The target was a bacterial acyltransferase, and the binder was an antibody Fv with a heavy chain (HC) and a light chain (LC).

Target sequence: MNDLTNHRSDYKNISDFPANVQIGSNTIVMGNLAFKRFHSHRERGLIIGDNCTMDGVHFDIGEKGQVEIGDYCYFTNAVLLCELELRIGSYVVIGWNATLTDTDFHPIAPAERIADAIACSPLGKTLPRPEIVKRPVVIEDGVWIGPNATILKGVHIGAGALVEAGAMVSRDVPPRSRVMGNPAQIIGEV

Starting antibody: VH: EVHLQQSGPELVKPGASVKMSCKTSGYDFTTYHMHWMKQSHGKSLEWIGGIYPKSGYATYNQKFKVRATLTVGRSSSTAYMDLRSLTSEDSAVYYCVRKDIISFSGREVWGAGTTVTVSS VL: DIVLTQSPGSLTVSLGQRATISCRASESNILIILRNIHWYQQKPGQSPKLLIYRTSRLQFGIPARFNGSGSGTDFALTINPVEADDVATYFCQQTFLMLFTFGGGTKLEIK

Computed backbone of the complex, before any changes:
């Protein structure tokens, strides 16, 4: 029995993590469901740096997905949906119920969406899913993503930007910009 | 094998402008920041500005903000810097530097530099 | 604006000795606790070469005799033992939200 890090972590030993998850020094992971939907086959499916707090975070990482998180990050009840690539810098704060996704989840065209619903059903276990659009998401250092915000596929959020609570971000956010609304618009600088 | 090919030396008169280039290869041009650094002979480095090629958004050192313009040609994988209203103090080597877009991670590549000489 | 002050401006040491180069960040910046210093080596006619990033992390391919340390406002690069190949100018550098600041440089020479 090895005590690797902080007593407040639900994951106390290196063997408590999936084999392709790398966790830095003094990083705390809390929440029994963190890896419920972790399916990455990448050699390094999830990389988390040093001195982070991952409190109630869901690492929903598909078979080809990879997530990289820097140092000194603090995420609370965030959902990280990754089918391709999600890169998050250092000193990033993500608030309660925020969602980051690099995919559309399901096809846009109704016929393909019906096919996907069938493939995801209990009877569709062997059916291939339709192609679903994926585009990498990048969150640079020092970004603050407010509670209930959503970051959509292909978005790049520049260093030090502030995404206001509840914002729906569908376009890139410049460094040190403050964005709000649905769709999110630049309302100032920080 | 990432490579940054900078344009050749420039000899210009005071008051002129110069536009230098940094042609890249060996990586996806749109996935890293490109920065420009100035180094006068025997002196330290000064950051001029940086650009994210995907969006074209540029950030500048306040000292250079009025006189410098950073742009990119995405189809040619080339970054550009236009520096205007040159004086003898602008005689320097100018480097392009590819840097990672998240966290200072050590994944950076420097060009060989473009020498600009401003003489009357 | 952050100012990085390096000392000494030049340093002469014998082969095999320890060299220490200091970098001090001004206290006018708002986020001292987040401050990280990077160290570069530059030989005449060459581009700068990253040695140490994020205060103490050794860049791939750099010998372990290079060591970075410090926190807050006071940072250091230590070279031990100094070898002939280490003759160069050394710069400290800080980045804050895409804003880059360099120290004035320290020339290292061998007796």
């Amino acid at each position: 029995m090895n005590d690797l890090t902080n007593h407040r972590s639900d994951y106390k030993n290196i063997s408590d993590f999936p084999a392709n998850v790398q966790i830095g020094s003094n990083t705390i992971v809390m929440g029994n469901l963190a890896f419920k939907r972790f399916h990455s086959h990448r050699e390094r499916g999830l990389i988390i740096g040093d001195n982070c707090t991952m409190d109630g975070v869901h690492f929903d990482i598909g078979e080809k997905g990879q997530v990289e998180i820097g140092d000194y990050c603090y995420f609370t009840n965030a959902v990280l949906l990754c089918e391709l690539e999600l890169r998050i810098g250092s000193y990033v704060v993500i608030g309660w119920n925020a969602t980051l996704t690099d995919t559309d989840f399901h096809p846009i065209a109704p016929a393909e969406r019906i096919a996907d619903a069938i493939a995801c059903s209990p009877l569709g276990k062997t059916l291939p899913r339709p192609e679903i659009v994926k585009r990498p998401v990048v969150i640079e250092d020092g970004v603050w993503i407010g509670p209930n915000a959503t970051i959509l596929k292909g978005v790049h959020i520049g260093a030090g930007a502030l995404v206001e609570a509840g914002a729906m971000v569908s376009r890139d956010v410049p460094p040190r910009s403050r964005v709000m609304g649905n769709p999110a618009q630049i309302i100032g600088e920080v | 094998e990432v490579h940054l090919q900078q344009s050749g030396p420039e000899l210009v008169k005071p008051g002129a402008s110069v536009k230098m280039s940094c042609k890249t290869s060996g990586y996806d041009f749109t996935t890293y920041h490109m920065h420009w650094m100035k180094q006068s002979h025997g002196k330290s480095l000064e950051w001029i500005g940086g650009i994210y090629p995907k969006s074209g958004y540029a950030t500048y050192n306040q000292k250079f903000k009025v006189r410098a313009t950073l742009t990119v040609g995405r189809s040619s994988s080339t970054a550009y810097m236009d520096l205007r209203s040159l004086t003898s103090e602008d005689s320097a080597v100018y480097y392009c530097v590819r840097k990672d877009i998240i966290s200072f991670s050590g994944r950076e590549v420097w060009g060989a530099g473009t020498t600009v000489t401003v003489s009357s | 604006d952050i100012v990085l002050t390096q000392s000494p401006g030049s340093l002469t040491v014998s082969l095999g000795q320890r060299a220490t180069i200091s970098c001090r960040a001004s206290e006018s910046n708002i986020l001292i606790i987040l401050r990280n210093i990077h160290w570069y080596q530059q030989k005449p006619g060459q581009s700068p070469k990253l040695l140490i990033y994020r205060t103490s992390r050794l860049q791939f391919g750099i010998p372990a005799r290079f060591n970075g340390s410090g926190s807050g406002t006071d940072f250091a690069l230590t070279i031990n033992p100094v070898e002939a190949d280490d003759v160069a100018t050394y710069f400290c550098q800080q980045t804050f939200l895409m804003l880059f600041t360099f120290g004035g440089g320290t020339k290292l020479e061998i007796k």

The site consisted mostly of loops, with short stretches of strand. It mixed charged residues, including D71, R87, E140 and D172, with rings and nonpolar side chains such as Y91, V138, H156 and P174. Residues marked HC or LC belong to the antibody and all others to the target, with numbering sequential along each chain.

All structures and binding changes described here were predicted by computer, and none was measured. Each step began from the parent sequence, the best design up to that point.

## Step 1: HC 103

The mutation HC S103->P lowered computed binding. In CDR-H3, the serine had hydrogen-bonded to S90 and D141, also engaging D141 through its backbone, whereas proline only lay against G89. Proline has neither a hydroxyl nor a backbone NH and restricts the loop, any of which could explain the loss. The serine was retained.

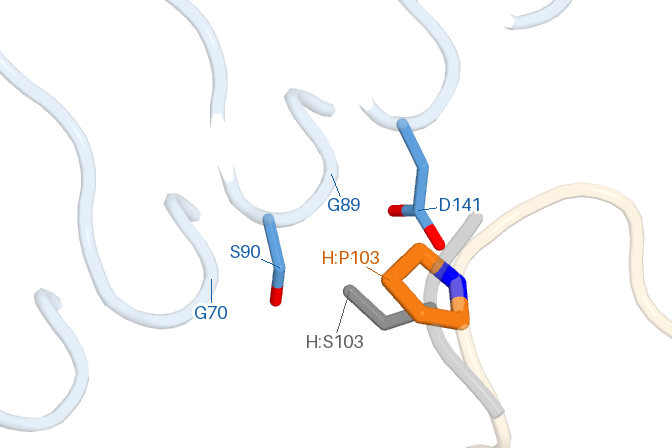
HC S103->P near G70, G89, S90 and D141, with the old side chain gray, the new one orange and target residues blue. Only one of the repeated predictions is pictured each time, with dashes for its possible hydrogen bonds; only those that persist from model to model count as bonds in the text.

## Step 2: HC 54 and 101, LC 36 and 97

With HC K54->R/HC I101->H/LC N36->L/LC L97->V, computed binding held steady. In CDR-H2, arginine reproduced the lysine's salt bridge with D172 and its hydrogen bond to the G154 backbone. HC H101 kept the isoleucine's packing on V138 and H156, added packing on E140 and hydrogen-bonded to R87. LC L36 sat more firmly on Y91, and LC V97 settled against A159. These extra contacts brought no net gain, and the parent sequence stood.

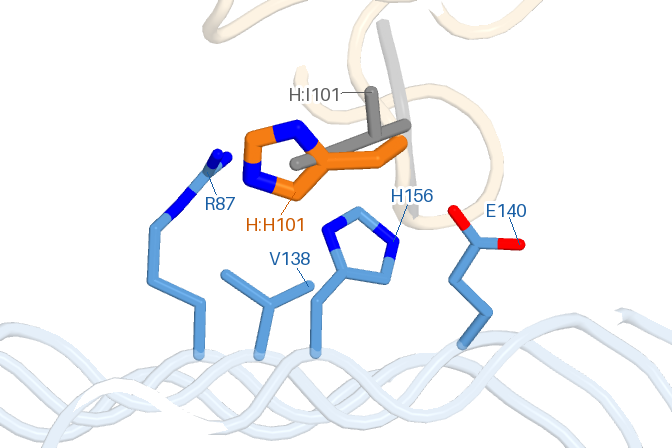
HC I101->H with R87, V138, E140 and H156.

## Step 3: LC 34

LC L34->M left computed binding essentially unchanged. Methionine rested against Y91 as leucine had, suggesting that this CDR-L1 position accepted either nonpolar shape. Leucine stayed.

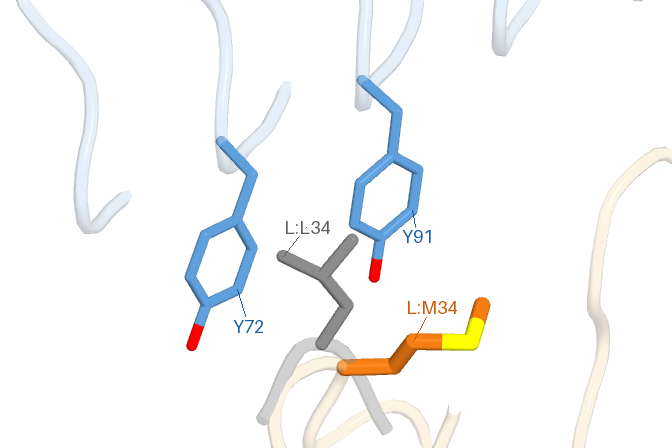
LC L34->M beside Y72 and Y91, with the old binder overlaid on the new pose.

## Step 4: HC 102 and 103, LC 35 and 98

The combination HC I102->T/HC S103->Y/LC R35->N/LC M98->G made little difference to computed binding. The smaller HC T102 lost the isoleucine's contacts with E68, R87, I88 and G89, while HC Y103 traded the serine's hydrogen bonds for packing on S90. Neither light-chain position had touched the target much, and neither did so steadily afterward.

New packing by the tyrosine, and by HC I101 on E140, may have offset the losses. The set was dropped, but it showed that the serine's bonds were not indispensable in every context.

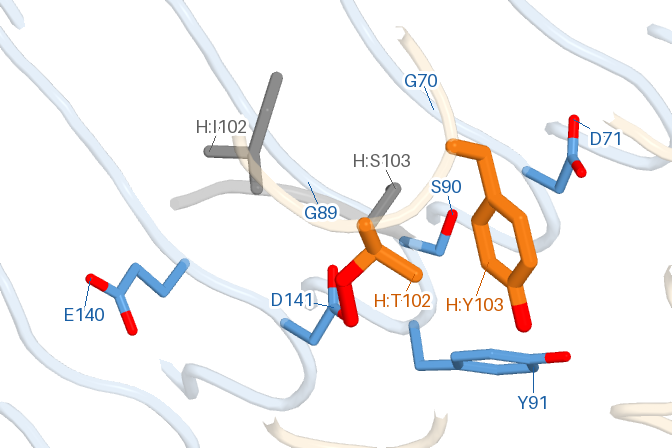
HC I102->T/HC S103->Y among G70, D71, G89, S90, Y91, E140 and D141.

## Step 5: LC 54

Computed binding stayed level after LC R54->F. The CDR-L2 arginine had formed a salt bridge with D71, which phenylalanine only grazed. A salt bridge may contribute little when pairing the charges barely repays the cost of removing their water. The parent sequence kept its arginine.

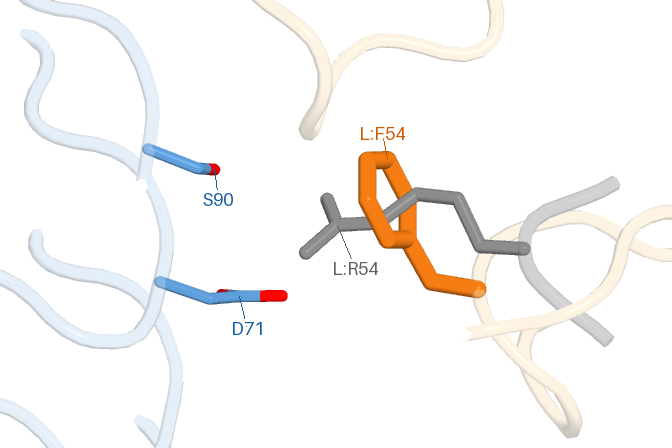
LC R54->F near D71 and S90.

## Step 6: HC 54

HC K54->N brought computed binding down and was discarded. The variant could not be placed reliably on the target, so its contacts were unknown. Asparagine is short and neutral, and could not have reproduced the lysine's salt bridge with D172; it may also have fallen short of G154.

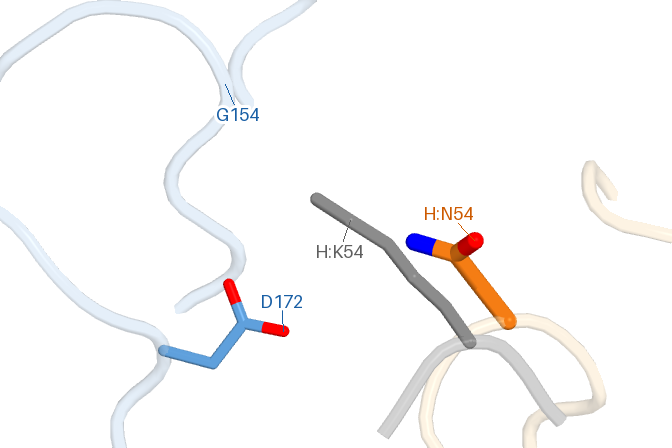
HC K54->N with G154 and D172.

## Step 7: HC 54

On introducing HC K54->Y, computed binding fell. Again the predicted arrangement was too uncertain to interpret. Tyrosine offered more length than asparagine and a hydroxyl, but no charge. Since arginine had been tolerated within step 2, a positive group near D172 seemed the likely requirement, and lysine remained.

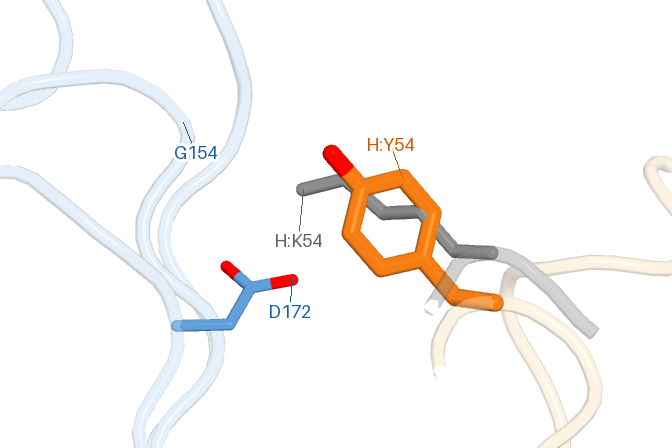
HC K54->Y with G154 and D172.

## Step 8: HC 57, 100, 103 and 104

HC Y57->W/HC D100->S/HC S103->T/HC F104->I produced no appreciable shift in computed binding. Tryptophan contacted P174, where tyrosine had covered both P174 and P175. HC S100 gave up the aspartate's salt bridge with R87, and HC T103 kept a hydrogen bond to S90 but not to D141.

Meanwhile, HC I104 reached G70, where phenylalanine had made no lasting contact, and HC I101 gained packing on E140. Gains and losses may have cancelled, and none of the mutations was adopted.

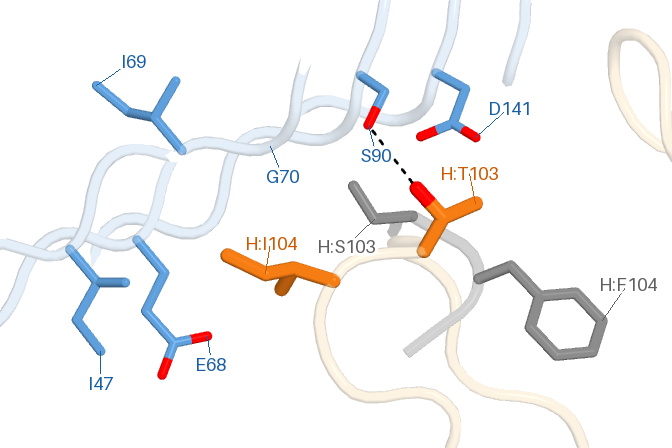
HC F104->I/HC S103->T near I47, E68, I69, G70, S90 and D141, with the old binder overlaid on the new pose.

## Step 9: HC 57, 59 and 100, LC 97

Computed binding dropped sharply with HC Y57->H/HC T59->V/HC D100->G/LC L97->A. No dependable model of the complex emerged. In the parent sequence, HC Y57 lay on P174 and P175 and HC D100 paired with R87, while HC T59 and LC L97 only brushed the target.

A smaller, more polar ring at HC 57 and a flexible glycine in CDR-H3 were plausible liabilities, but the effects could not be separated. The variant was set aside.

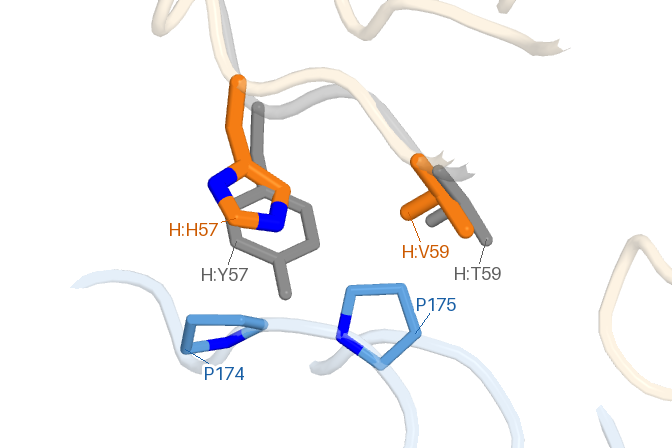
HC Y57->H/HC T59->V near P174 and P175, with the variant overlaid on the earlier design's pose.

## Step 10: HC 33, 57 and 101, LC 36

With HC H33->I/HC Y57->W/HC I101->P/LC N36->Y, computed binding went up. In CDR-H1, isoleucine lost the histidine's hydrogen bond to E140 and scarcely touched that residue. The unmutated HC Y52 took over, moving its hydrogen bond from H156 to E140 and gaining packing on E140 and P175.

HC P101 added E140 to the isoleucine's contacts with V138 and H156, and may have stiffened CDR-H3 in a useful shape. HC W57 spread across D172, V173 and P174. Where LC N36 had only skimmed Y91, tyrosine packed against Y91 and D71 and hydrogen-bonded to D71. No single mutation could be credited, and all four entered the new parent sequence.

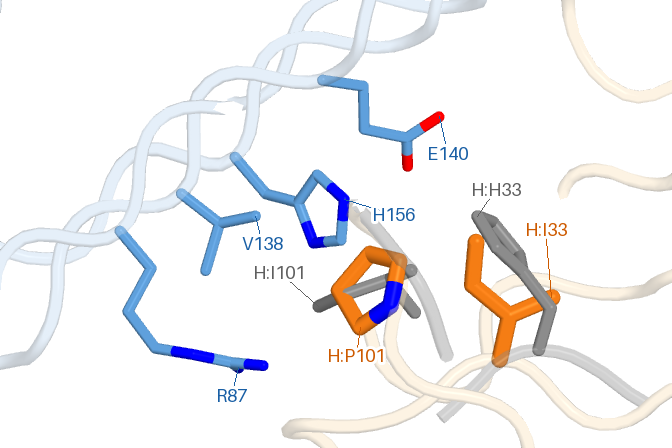
HC I101->P/HC H33->I with R87, V138, E140 and H156.

## Step 11: LC 33

LC I33->L had no clear effect on computed binding. The isoleucine's backbone had hydrogen-bonded to Y72, whereas leucine made no persistent contact. Elsewhere, LC L97 gained packing on G160 and HC K54 lost packing on D172. The backbone bond appeared dispensable, though the mutation was not kept.

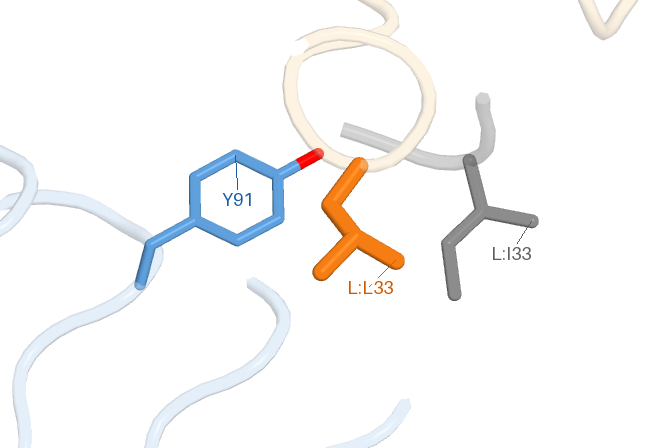
LC I33->L near Y91, with the old binder overlaid on the new pose.

## Step 12: HC 57

HC W57->F raised computed binding and was carried forward. Tryptophan had lain over D172, V173 and P174, while phenylalanine sat on P174 and P175. Aromatic faces pack well against proline rings, and the smaller ring may have fitted this patch better. Phenylalanine was never compared directly with the original tyrosine.

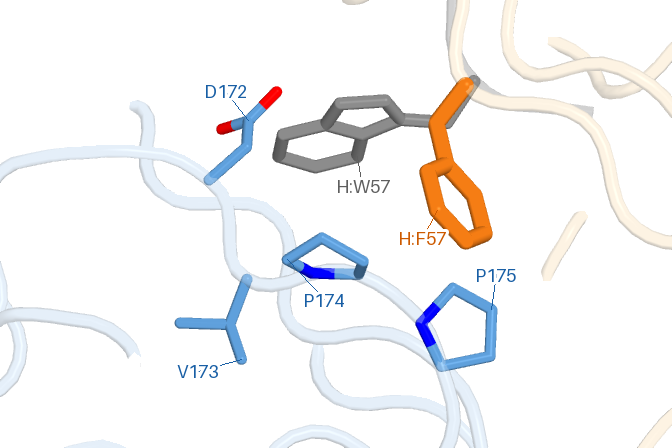
HC W57->F against D172, V173, P174 and P175.

## Step 13: HC 31

Computed binding rose with HC T31->K, which joined the parent sequence. The CDR-H1 threonine had made no stable contact, and lysine came only marginally within reach of E85. Elsewhere, HC F104 moved from S90 onto I69 and G70, HC F57 left P175, and LC Y36 lost its packing on D71. Added positive charge may have suited the acidic surface, but the contacts did not clearly explain the gain.

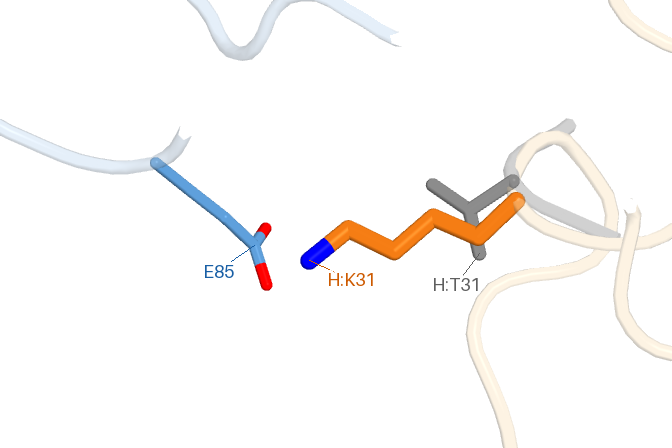
HC T31->K near E85.

## Step 14: HC 54

After HC K54->Q, computed binding went down. Glutamine preserved the hydrogen bond to the G154 backbone, but replaced the lysine's salt bridge and packing on D172 with a neutral hydrogen bond. HC F57 regained P175 without making up the difference. Because glutamine reached both of the lysine's partners, the result pointed to charge as the missing property. Lysine was retained.

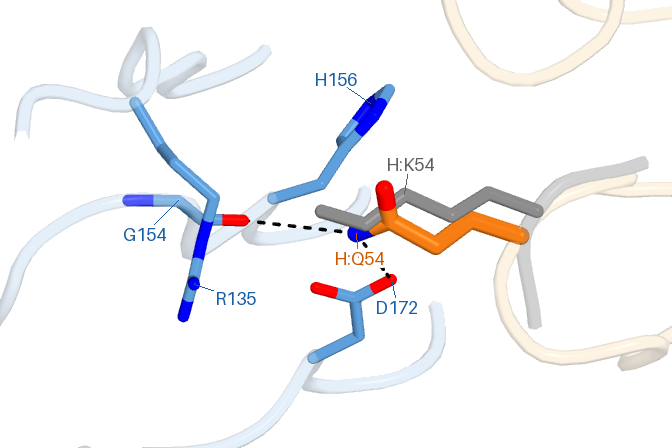
HC K54->Q with R135, G154, H156 and D172.

## Step 15: LC 34

LC L34->Q left computed binding about where it was and was not adopted. Leucine had packed on Y91, whereas glutamine packed on Y72 and hydrogen-bonded to Y91 through its own backbone. The position evidently tolerated a polar side chain as well as nonpolar ones.

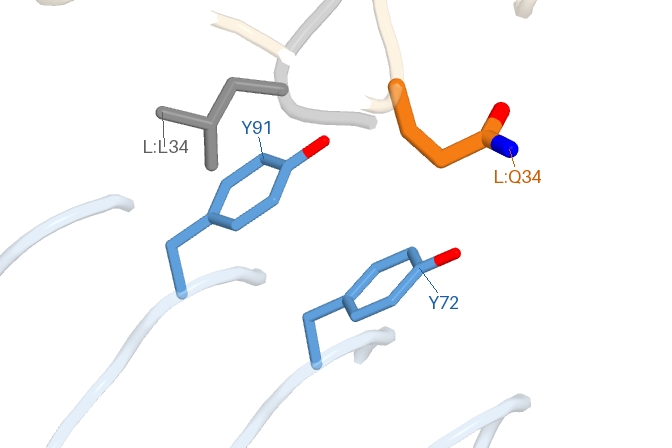
LC L34->Q beside Y72 and Y91.

## The resulting design

The best design came from step 13 and differed from the start by HC T31->K/HC H33->I/HC Y57->F/HC I101->P/LC N36->Y. Its computed binding was far higher, and its interface was predicted with confidence.

Final antibody: VH: EVHLQQSGPELVKPGASVKMSCKTSGYDFTKYIMHWMKQSHGKSLEWIGGIYPKSGFATYNQKFKVRATLTVGRSSSTAYMDLRSLTSEDSAVYYCVRKDPISFSGREVWGAGTTVTVSS VL: DIVLTQSPGSLTVSLGQRATISCRASESNILIILRYIHWYQQKPGQSPKLLIYRTSRLQFGIPARFNGSGSGTDFALTINPVEADDVATYFCQQTFLMLFTFGGGTKLEIK

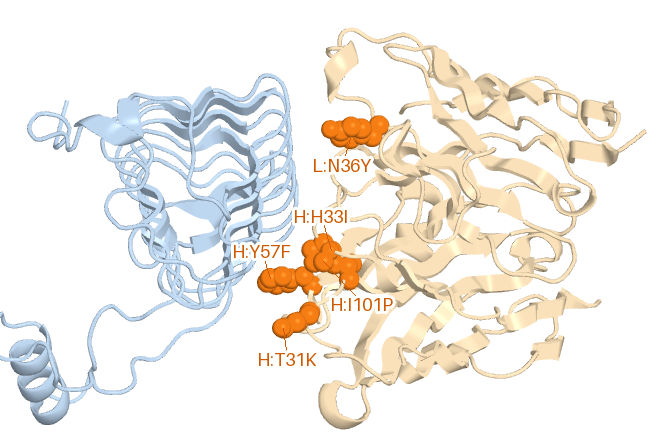
The final complex, with the target pale blue, the binder pale orange and side chains that differ from the start shown as orange spheres.

## What the predictions favored

The clearest preference was for a long, positively charged side chain at HC 54, reaching D172 and the G154 backbone. Nearby, the predictions favored phenylalanine over tryptophan at HC 57, against P174, and lysine over threonine at HC 31, near E85. They also favored, as part of one combination, isoleucine at HC 33, proline at HC 101 over V138, E140 and H156, and tyrosine at LC 36 against D71 and Y91.

HC Y52 supported this arrangement by hydrogen-bonding to E140. In CDR-H3, HC I102 and HC F104 supplied nonpolar packing around G89, HC S103 bonded to D141, and HC D100 paired with R87, although each could be replaced within some combination. LC 33, LC 34 and LC 54 tolerated the single mutations tried.

The changes to avoid were neutral residues at HC 54, proline at HC 103, and the combined mutations of step 9. Salt bridges had to be judged individually: removing the one from LC R54 to D71 cost little, whereas every mutation that removed the charge facing D172 lowered computed binding.